Student: The binder covers a face of β-strands, with neighboring helices and loops, on a DUF6883 domain-containing protein from Cyanophyceae.

The target sequence is: MKLTSNLVIQDEKLTKYLLVYHAESDKSGYLALAGYSLDNWEVLKSDIIKAMEVAEIAKVKQTNWGIQFEVKSEWYGPNGRLIKVITIWQQDEGSDSVRFITLKPDRSQEK

The starting antibody Fv is: VH: QVQLVQSGAEVKKPGASVKVSCKASGYTFTSYPIHWVRQAPGQGLEWMGYIRVKKGKTKYNEKFRGKATMTSDTSASTAYMELSSLRSDDTAVYYCARASSSNYYAAYWGQGTTVTVSS VL: DIVMTQSPSTLSASVGDRVTITCKASQDSYEFMAWYQQKPGKAPKLLISDAFILVSGVPSRFSGSGSGTEFTLTISSLQPDDFATYFCQQKGETPDTFGQGTKLEIK

Co-folded model of the target and the binder:
Amino acid sequence: MKLTSNLVIQDEKLTKYLLVYHAESDKSGYLALAGYSLDNWEVLKSDIIKAMEVAEIAKVKQTNWGIQFEVKSEWYGPNGRLIKVITIWQQDEGSDSVRFITLKPDRSQEK
Amino acid sequence: QVQLVQSGAEVKKPGASVKVSCKASGYTFTSYPIHWVRQAPGQGLEWMGYIRVKKGKTKYNEKFRGKATMTSDTSASTAYMELSSLRSDDTAVYYCARASSSNYYAAYWGQGTTVTVSS
Amino acid sequence: DIVMTQSPSTLSASVGDRVTITCKASQDSYEFMAWYQQKPGKAPKLLISDAFILVSGVPSRFSGSGSGTEFTLTISSLQPDDFATYFCQQKGETPDTFGQGTKLEIK
Repeated sequence: MKLTSNLVIQDEKLTKYLLVYHAESDKSGYLALAGYSLDNWEVLKSDIIKAMEVAEIAKVKQTNWGIQFEVKSEWYGPNGRLIKVITIWQQDEGSDSVRFITLKPDRSQEK
Repeated sequence: QVQLVQSGAEVKKPGASVKVSCKASGYTFTSYPIHWVRQAPGQGLEWMGYIRVKKGKTKYNEKFRGKATMTSDTSASTAYMELSSLRSDDTAVYYCARASSSNYYAAYWGQGTTVTVSS
Repeated sequence: DIVMTQSPSTLSASVGDRVTITCKASQDSYEFMAWYQQKPGKAPKLLISDAFILVSGVPSRFSGSGSGTEFTLTISSLQPDDFATYFCQQKGETPDTFGQGTKLEIK
């Protein structure tokens, strides 16, 4: 089953969180391995959305505020290197859009 | 502008019931659930449940099942919460709240309704 | 239910100080986390959504961080208007739960 239509990623998720260094739970170092930085944040946004067209939903969870989705995906970043991520999404109660919450490295296939 | 206006403070005796109203304006009432949150004196916030006002579908925190009953009147753009069999530990401020359309966290709050239960 | 534990329960600070409030979840709730400010006699005010996102109109001295089970709210330079009680909330698991609150007092 795939996430389809009405995906929303707030620009601030990219420009103030994913691609900015944080002392805890930093995502920017992992994303940099695939060639992402603040300079090309729009490419990351586009690549996440594109990856959802083919990726399968790994987990679905009903909550008070909506339905949460975990999606495993992989794609080649702008520097040609493969990146593997788990993205977290929510379709809010009463909404037809599915908004991006966060991403984390998919380390399930590492030794 | 989104606004939630609640009914006034209530003083009740143990065993009575109370019905708190929450009148919504500035948006399409049927498009968002109304959440209810309580705050006992000097305490934190507790989520009580929500009502999807279009179809009247409710969900309750198990702690408040049987204590709270949430209803709505779409023609009046008003949500209600009734508390039954009141006890002194039901003394609290009761808030209604609505999520923000952009992030779906509670961004719009009523002013609160103080319910005091005393003998 | 996910238990949200805030620390400290009370914090005394001066105008200009950098302040950090921590919220720990009893289990992973991802970044489905919010921070609220509440002044006496007032409803809570949403400050931070999804652990990191500053709500429009909230001063830039407020920021959030953390992931999974540990989250922080930081005020980079405390202002007189910031003395209040702060709550975290998770909504990653039903029922939604709030931290017990942190009262930020003037020193």

How should I read the steps?

Tutor: All structures and outcomes come from calculation, with nothing measured at the bench. H: and L: mark the binder's heavy and light chains, each numbered sequentially, and target residues have no prefix. Every step modifies the running best and is compared with it.

Student: In CDR-L3, L:Glu93 forms a salt bridge with Lys61. What does L:Glu93→His do?

Tutor: It is a predicted loss, so the starting design stays. The variant cannot be placed reliably, but a mostly neutral histidine probably makes a poorer partner for the lysine.

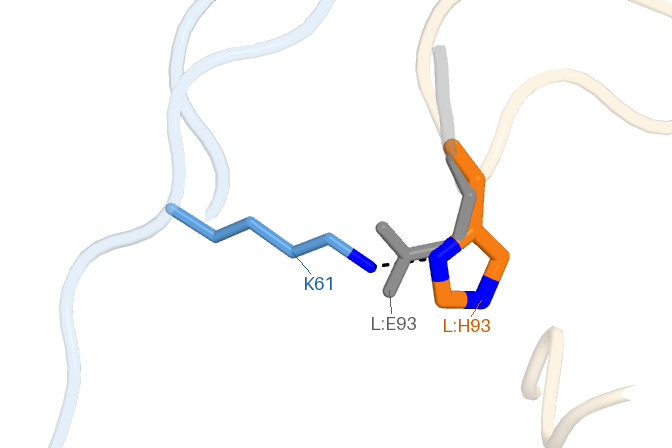
L:Glu93→His near Lys61, with the old side chain gray, the new one orange and the target blue. Each close-up shows one of several predicted models, with close polar atoms joined by dashes; a bond that most other predictions lack is treated as absent in the text.

Student: L:Glu31 rests against Thr102, and L:Phe52 against Tyr17. What about L:Glu31→Met/L:Phe52→Val?

Tutor: The pair is strongly favored by the calculation and becomes the running best. The binder shifts: L:Met31 takes over at Tyr17, L:Val52 meets Glu12, and framework L:Ser67 reaches His22 and the Glu24 backbone. Some contacts go, including the hydrogen bond from the L:Gly92 backbone to Gln68. Flexible methionine beside a smaller valine may allow a better fit, though their effects cannot be separated.

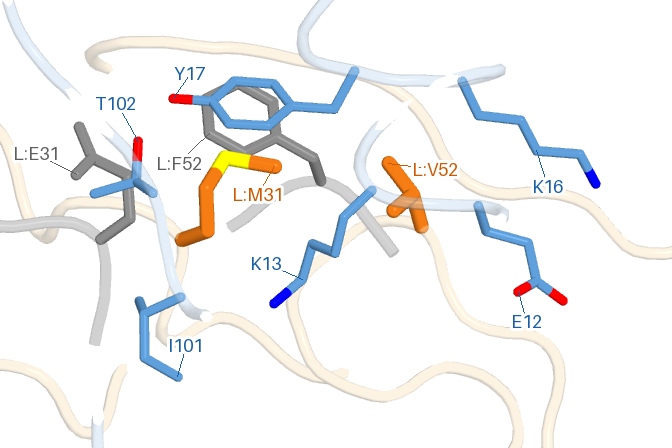
L:Glu31→Met/L:Phe52→Val with Glu12, Tyr17 and Thr102.

Student: And H:Lys59→Ser/L:Asp50→Gln? The lysine grazes Asn64, while the aspartate, in CDR-L2, forms salt bridges with Lys13 and Arg99.

Tutor: That is predicted to weaken binding greatly. No dependable structure emerges; removing the negative charge between basic residues is a plausible cause, but the serine may contribute.

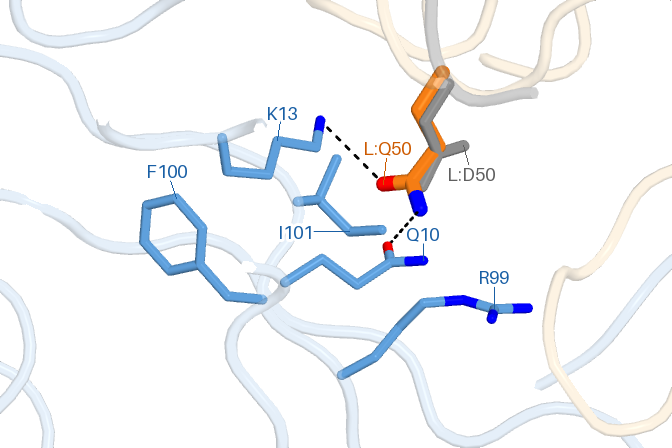
L:Asp50→Gln with Lys13 and Arg99.

Student: H:Ser31 just brushes Gly94, and L:Tyr30 lies against Thr102. How does H:Ser31→Gly/L:Tyr30→Arg fare?

Tutor: It is expected to hurt. The glycine stays peripheral, while the arginine comes close to Lys104, suggesting charge repulsion. The L:Thr69 backbone also loses its hydrogen bond to Glu24.

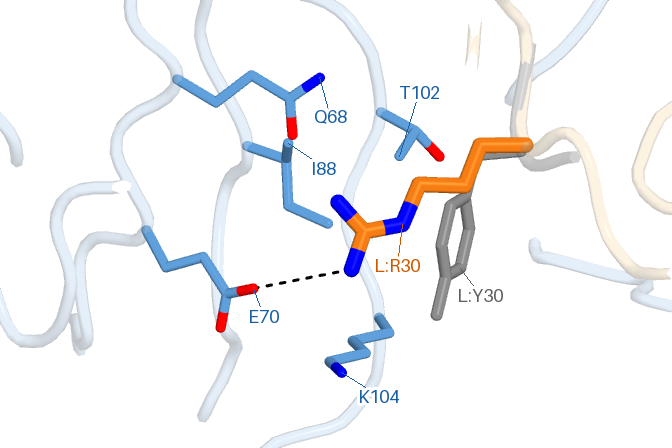
L:Tyr30→Arg with Thr102 and Lys104.

Student: In CDR-H3, H:Ala99 now has no consistent partner, and H:Asn103 skims Asp92 and Arg99. What follows from H:Ala99→Ile/H:Asn103→Pro?

Tutor: A predicted gain, and both substitutions are carried forward. Isoleucine reaches Trp65, plausibly covering more of its ring. Proline remains at the margin, though it might help by stiffening the loop.

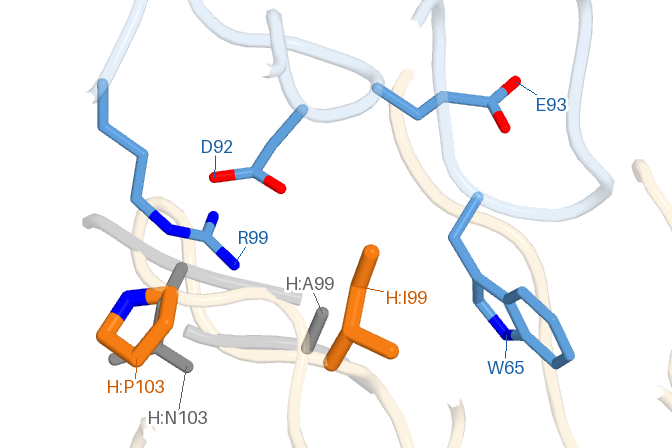
H:Ala99→Ile/H:Asn103→Pro with Trp65, Asp92 and Arg99.

Student: Consider H:Arg52→Lys/H:Ile99→Thr. The arginine pairs with the target's Glu93 and hydrogen-bonds to the backbone of Thr63 and Asn64; the isoleucine sits on Trp65.

Tutor: The prediction hardly moves, so the running best stays. Lysine keeps the salt bridge without the backbone bonds, and threonine scarcely reaches Trp65. New packing of H:Lys59 against Asn64 may compensate.

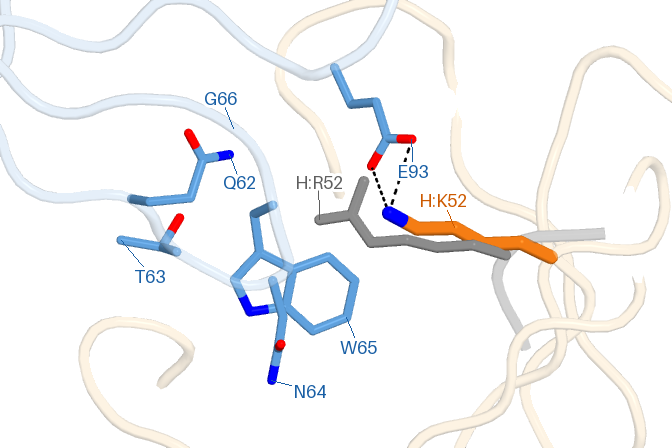
H:Arg52→Lys with the target's Thr63, Asn64 and Glu93.

Student: H:His35 also touches Trp65, while H:Pro103 grazes Asp92 and Arg99. What of H:His35→Val/H:Pro103→Lys?

Tutor: The calculation disfavors it. Valine still meets Trp65, and lysine only brushes Gln10 and Asp92. Trp65 gains H:Pro33 and H:Tyr50 as neighbors but loses its packing with L:Asp96, so the contacts offer no clear explanation.

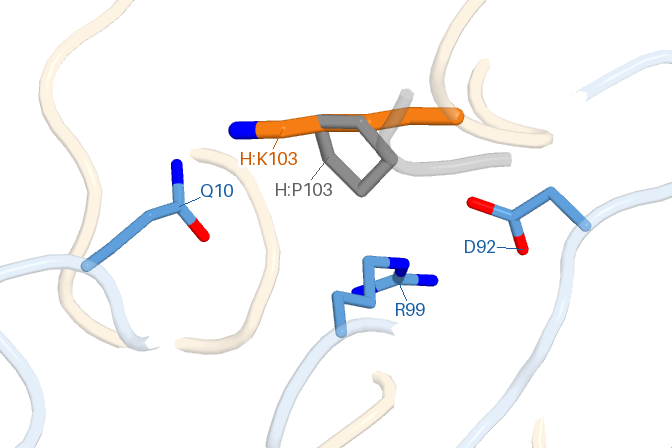
H:Pro103→Lys with Gln10, Asp92 and Arg99.

Student: L:Val52 sits against Glu12 and Lys16 on a target helix. What happens with L:Val52→Glu?

Tutor: It is predicted to destabilize the complex. The binder moves, the glutamate lies against Tyr17, and L:Asp50 loses its salt bridge to Lys13. An acid may be unwelcome so near Glu12.

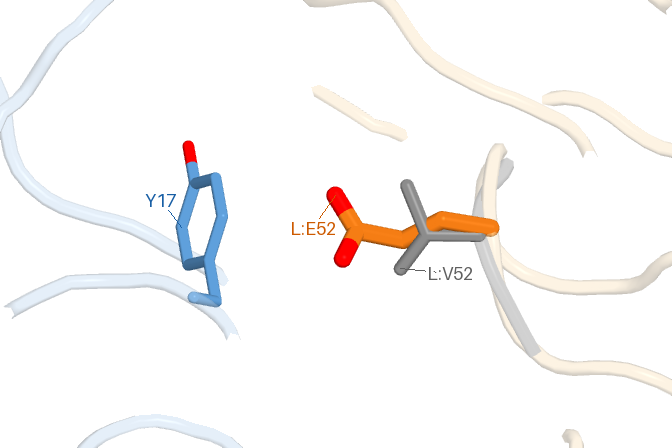
L:Val52→Glu beside Tyr17, with the old binder overlaid on the new pose.

Student: Starting again from that valine, with L:Met31 on Tyr17, how about L:Met31→Phe/L:Val52→Asn?

Tutor: The predicted loss is large. Phenylalanine touches Tyr17, Ile101 and Thr102, but asparagine finds no lasting partner, and L:Asp50 again parts from Lys13. The extra aromatic packing apparently cannot make up for a poorer fit along the helix.

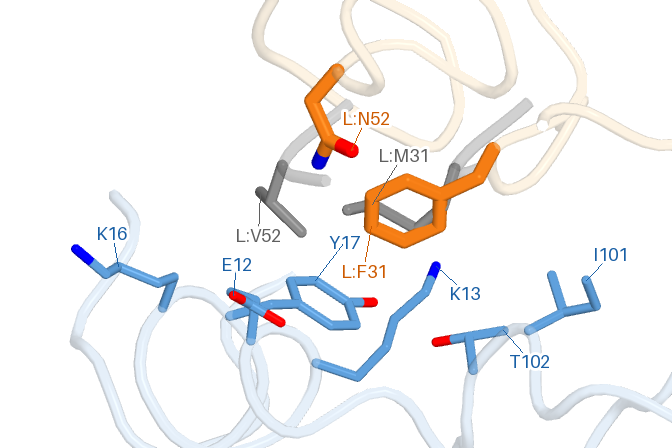
L:Met31→Phe/L:Val52→Asn with Glu12, Lys16, Tyr17 and Ile101.

Student: H:Pro103→Glu/L:Asp50→Glu changes the proline near Asp92 and Arg99, and the aspartate bridging Lys13 and Arg99. What is the result?

Tutor: Binding is predicted to weaken. L:Glu50 retains the salt bridges, while H:Glu103 makes no consistent contact. The longer acid may fit less comfortably, or the loop may miss proline's rigidity.

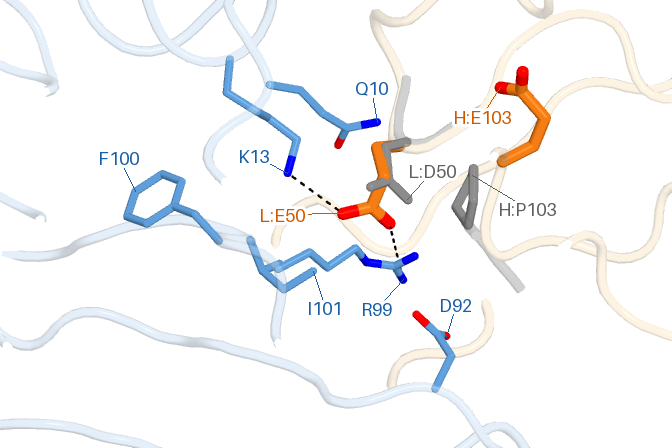
H:Pro103→Glu/L:Asp50→Glu with Lys13, Asp92 and Arg99.

Student: H:Tyr104 leans on Asp92, and L:Val52 on Glu12 and Lys16. What does H:Tyr104→Gln/L:Val52→Arg give?

Tutor: It is heavily disfavored by the calculation, and the variant's placement is uncertain. A long, positive side chain might suit the space beside Lys16 poorly, but the substitutions cannot be judged separately here.

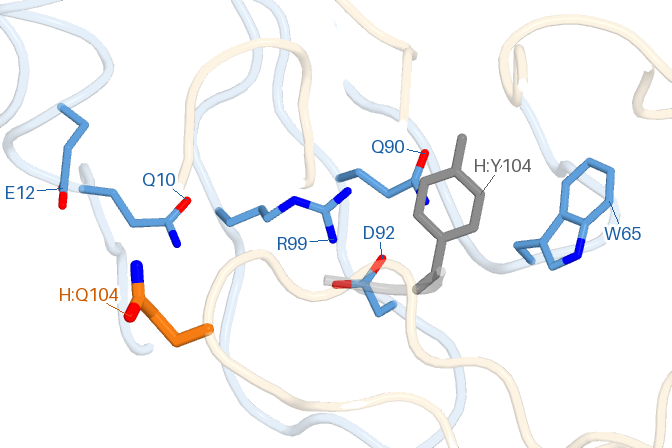
H:Tyr104→Gln near Asp92 and Arg99, with the variant overlaid on the earlier pose.

Student: What about L:Asp50→Glu/L:Lys91→Val? The aspartate pairs with Lys13 and Arg99, and the lysine lies along Trp65.

Tutor: This is expected to hurt. The salt bridges persist and valine still touches Trp65, so the contacts leave the loss unexplained. Both pairs containing L:Glu50 lose ground, hinting that length matters as well as charge.

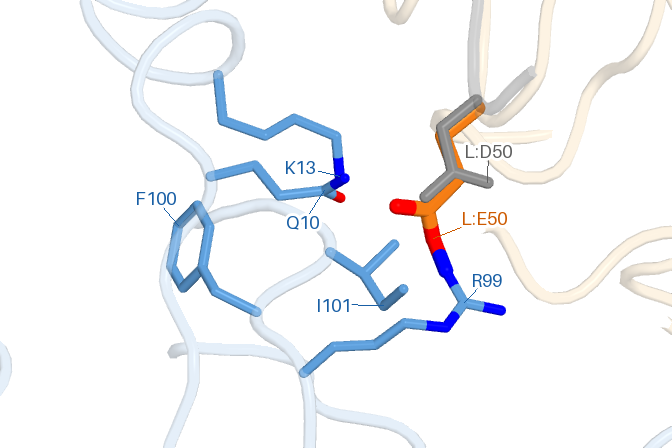
L:Asp50→Glu with Lys13 and Arg99.

Student: In CDR-L3, L:Thr94 hydrogen-bonds to Asn64. How does L:Thr94→Asp compare?

Tutor: It is predicted to strengthen binding and joins the running best. Aspartate bonds to both the side chain and backbone of Asn64 and nestles against it and Thr63. The L:Gly92 backbone also regains its bond to Gln68. A carboxylate, being a good hydrogen-bond acceptor, probably anchors this target loop more fully.

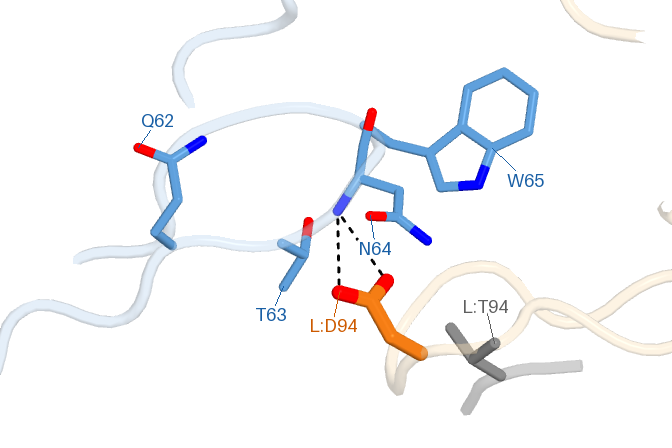
L:Thr94→Asp with Thr63 and Asn64.

Student: H:Ser102, in CDR-H3, has no regular contact with the target. And H:Ser102→Glu?

Tutor: The calculation is essentially indifferent, and serine stays. Glutamate only skims Gln10, probably too lightly to matter, although H:Tyr104 settles against Asp92.

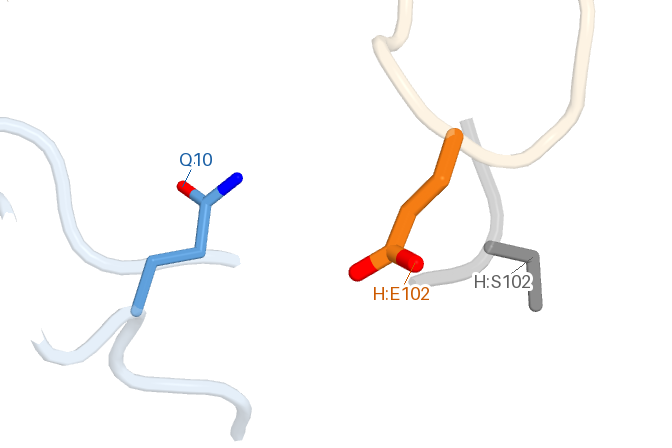
H:Ser102→Glu near Gln10, with the old binder overlaid on the new pose.

Student: What does L:Asp50→Trp do at the site between Lys13 and Arg99?

Tutor: It is predicted to destabilize the complex severely. There is no trustworthy structure to inspect, but tryptophan removes the charge and adds bulk, and either could disrupt this basic site.

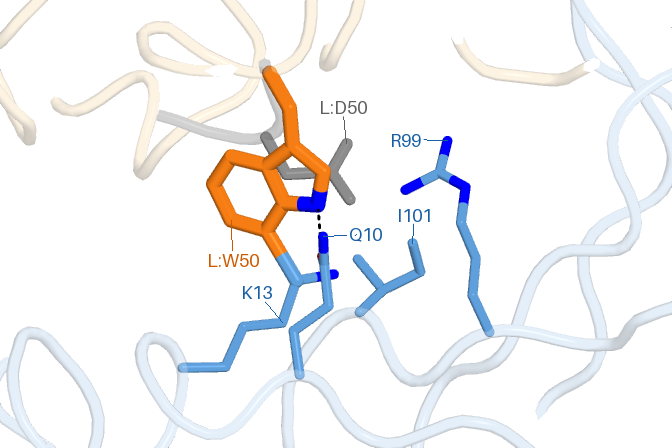
L:Asp50→Trp with Lys13, Arg99 and Ile101.

Student: H:Lys59 only brushes Asn64, and H:Ser102 lacks a partner. How does H:Lys59→Arg/H:Ser102→Leu turn out?

Tutor: About level in the prediction, so it is not kept. Arginine hydrogen-bonds to Asn64 and leucine lies against Arg99. The cost of ordering these side chains or displacing water may offset the added contacts.

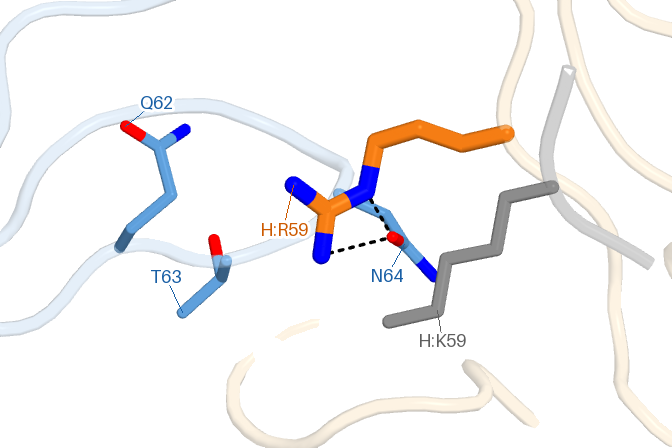
H:Lys59→Arg with Thr63 and Asn64.

Student: With H:Ile99 on Trp65 and L:Glu93 paired with Lys61, what comes of H:Ile99→Val/L:Glu93→Ser?

Tutor: A predicted loss. Valine still reaches Trp65, but serine lets go of Lys61. Its neighbors loosen too: L:Gly92 loses Gln68, and L:Asp94 loses Thr63 and the Asn64 backbone. Together with the histidine result, this suggests that the salt bridge helps hold CDR-L3 in place.

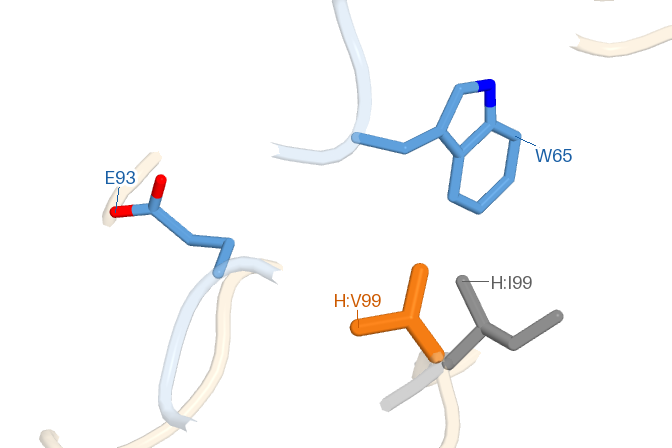
H:Ile99→Val with the target's Trp65 and Glu93.

Student: In the running best, H:Tyr104 now just grazes Gln10. What about H:Tyr104→Gly?

Tutor: No real change is predicted, and tyrosine stays. The glycine backbone hydrogen-bonds to Asp92, and H:Ile99 gains contact with the target's Glu93. The ring may contribute little, or these contacts may replace it.

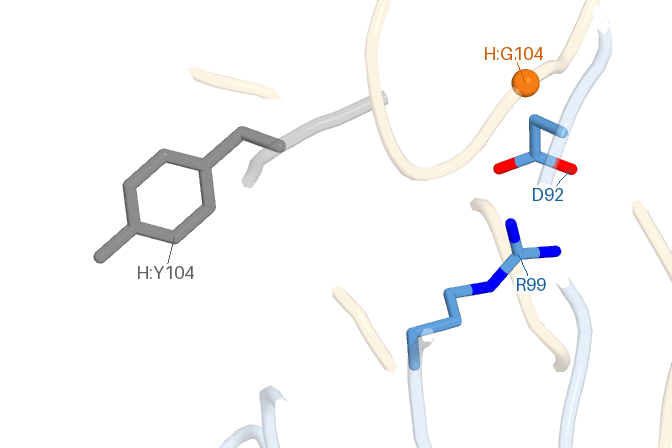
H:Tyr104→Gly near Asp92 and Arg99, with the old binder overlaid on the new pose.

Student: Which design comes out best overall?

Tutor: The one carrying H:Ala99→Ile/H:Asn103→Pro/L:Glu31→Met/L:Phe52→Val/L:Thr94→Asp. It shows a large predicted gain over the start, and its interface is modelled with confidence.

Its sequence is: VH: QVQLVQSGAEVKKPGASVKVSCKASGYTFTSYPIHWVRQAPGQGLEWMGYIRVKKGKTKYNEKFRGKATMTSDTSASTAYMELSSLRSDDTAVYYCARISSSPYYAAYWGQGTTVTVSS VL: DIVMTQSPSTLSASVGDRVTITCKASQDSYMFMAWYQQKPGKAPKLLISDAVILVSGVPSRFSGSGSGTEFTLTISSLQPDDFATYFCQQKGEDPDTFGQGTKLEIK

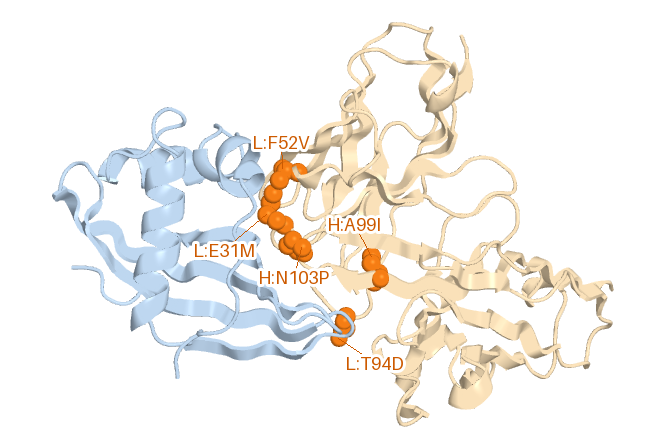
The final complex, with the target pale blue, the binder pale orange and side chains that differ from the start as orange spheres.

Student: So what does this target want from a binder?

Tutor: The predictions favor well-placed acids on the light chain: L:Asp50 between Lys13 and Arg99, L:Glu93 beside Lys61, and L:Asp94 at Asn64. They also favor nonpolar packing, with L:Met31 on Tyr17, compact L:Val52 against the helix and H:Ile99 on Trp65. Those nonpolar residues each arrive as part of a pair, so their individual worth is less certain, and threonine is tolerated at H:99 alongside H:Lys52.

They argue against neutral or longer side chains at L:50, losing the acid at L:93, polar or charged residues at L:52, and a positive charge at L:30 near Lys104, though much of that evidence is also paired. Added contacts from H:59 and H:102 bring no predicted benefit, and the ring at H:104 appears dispensable.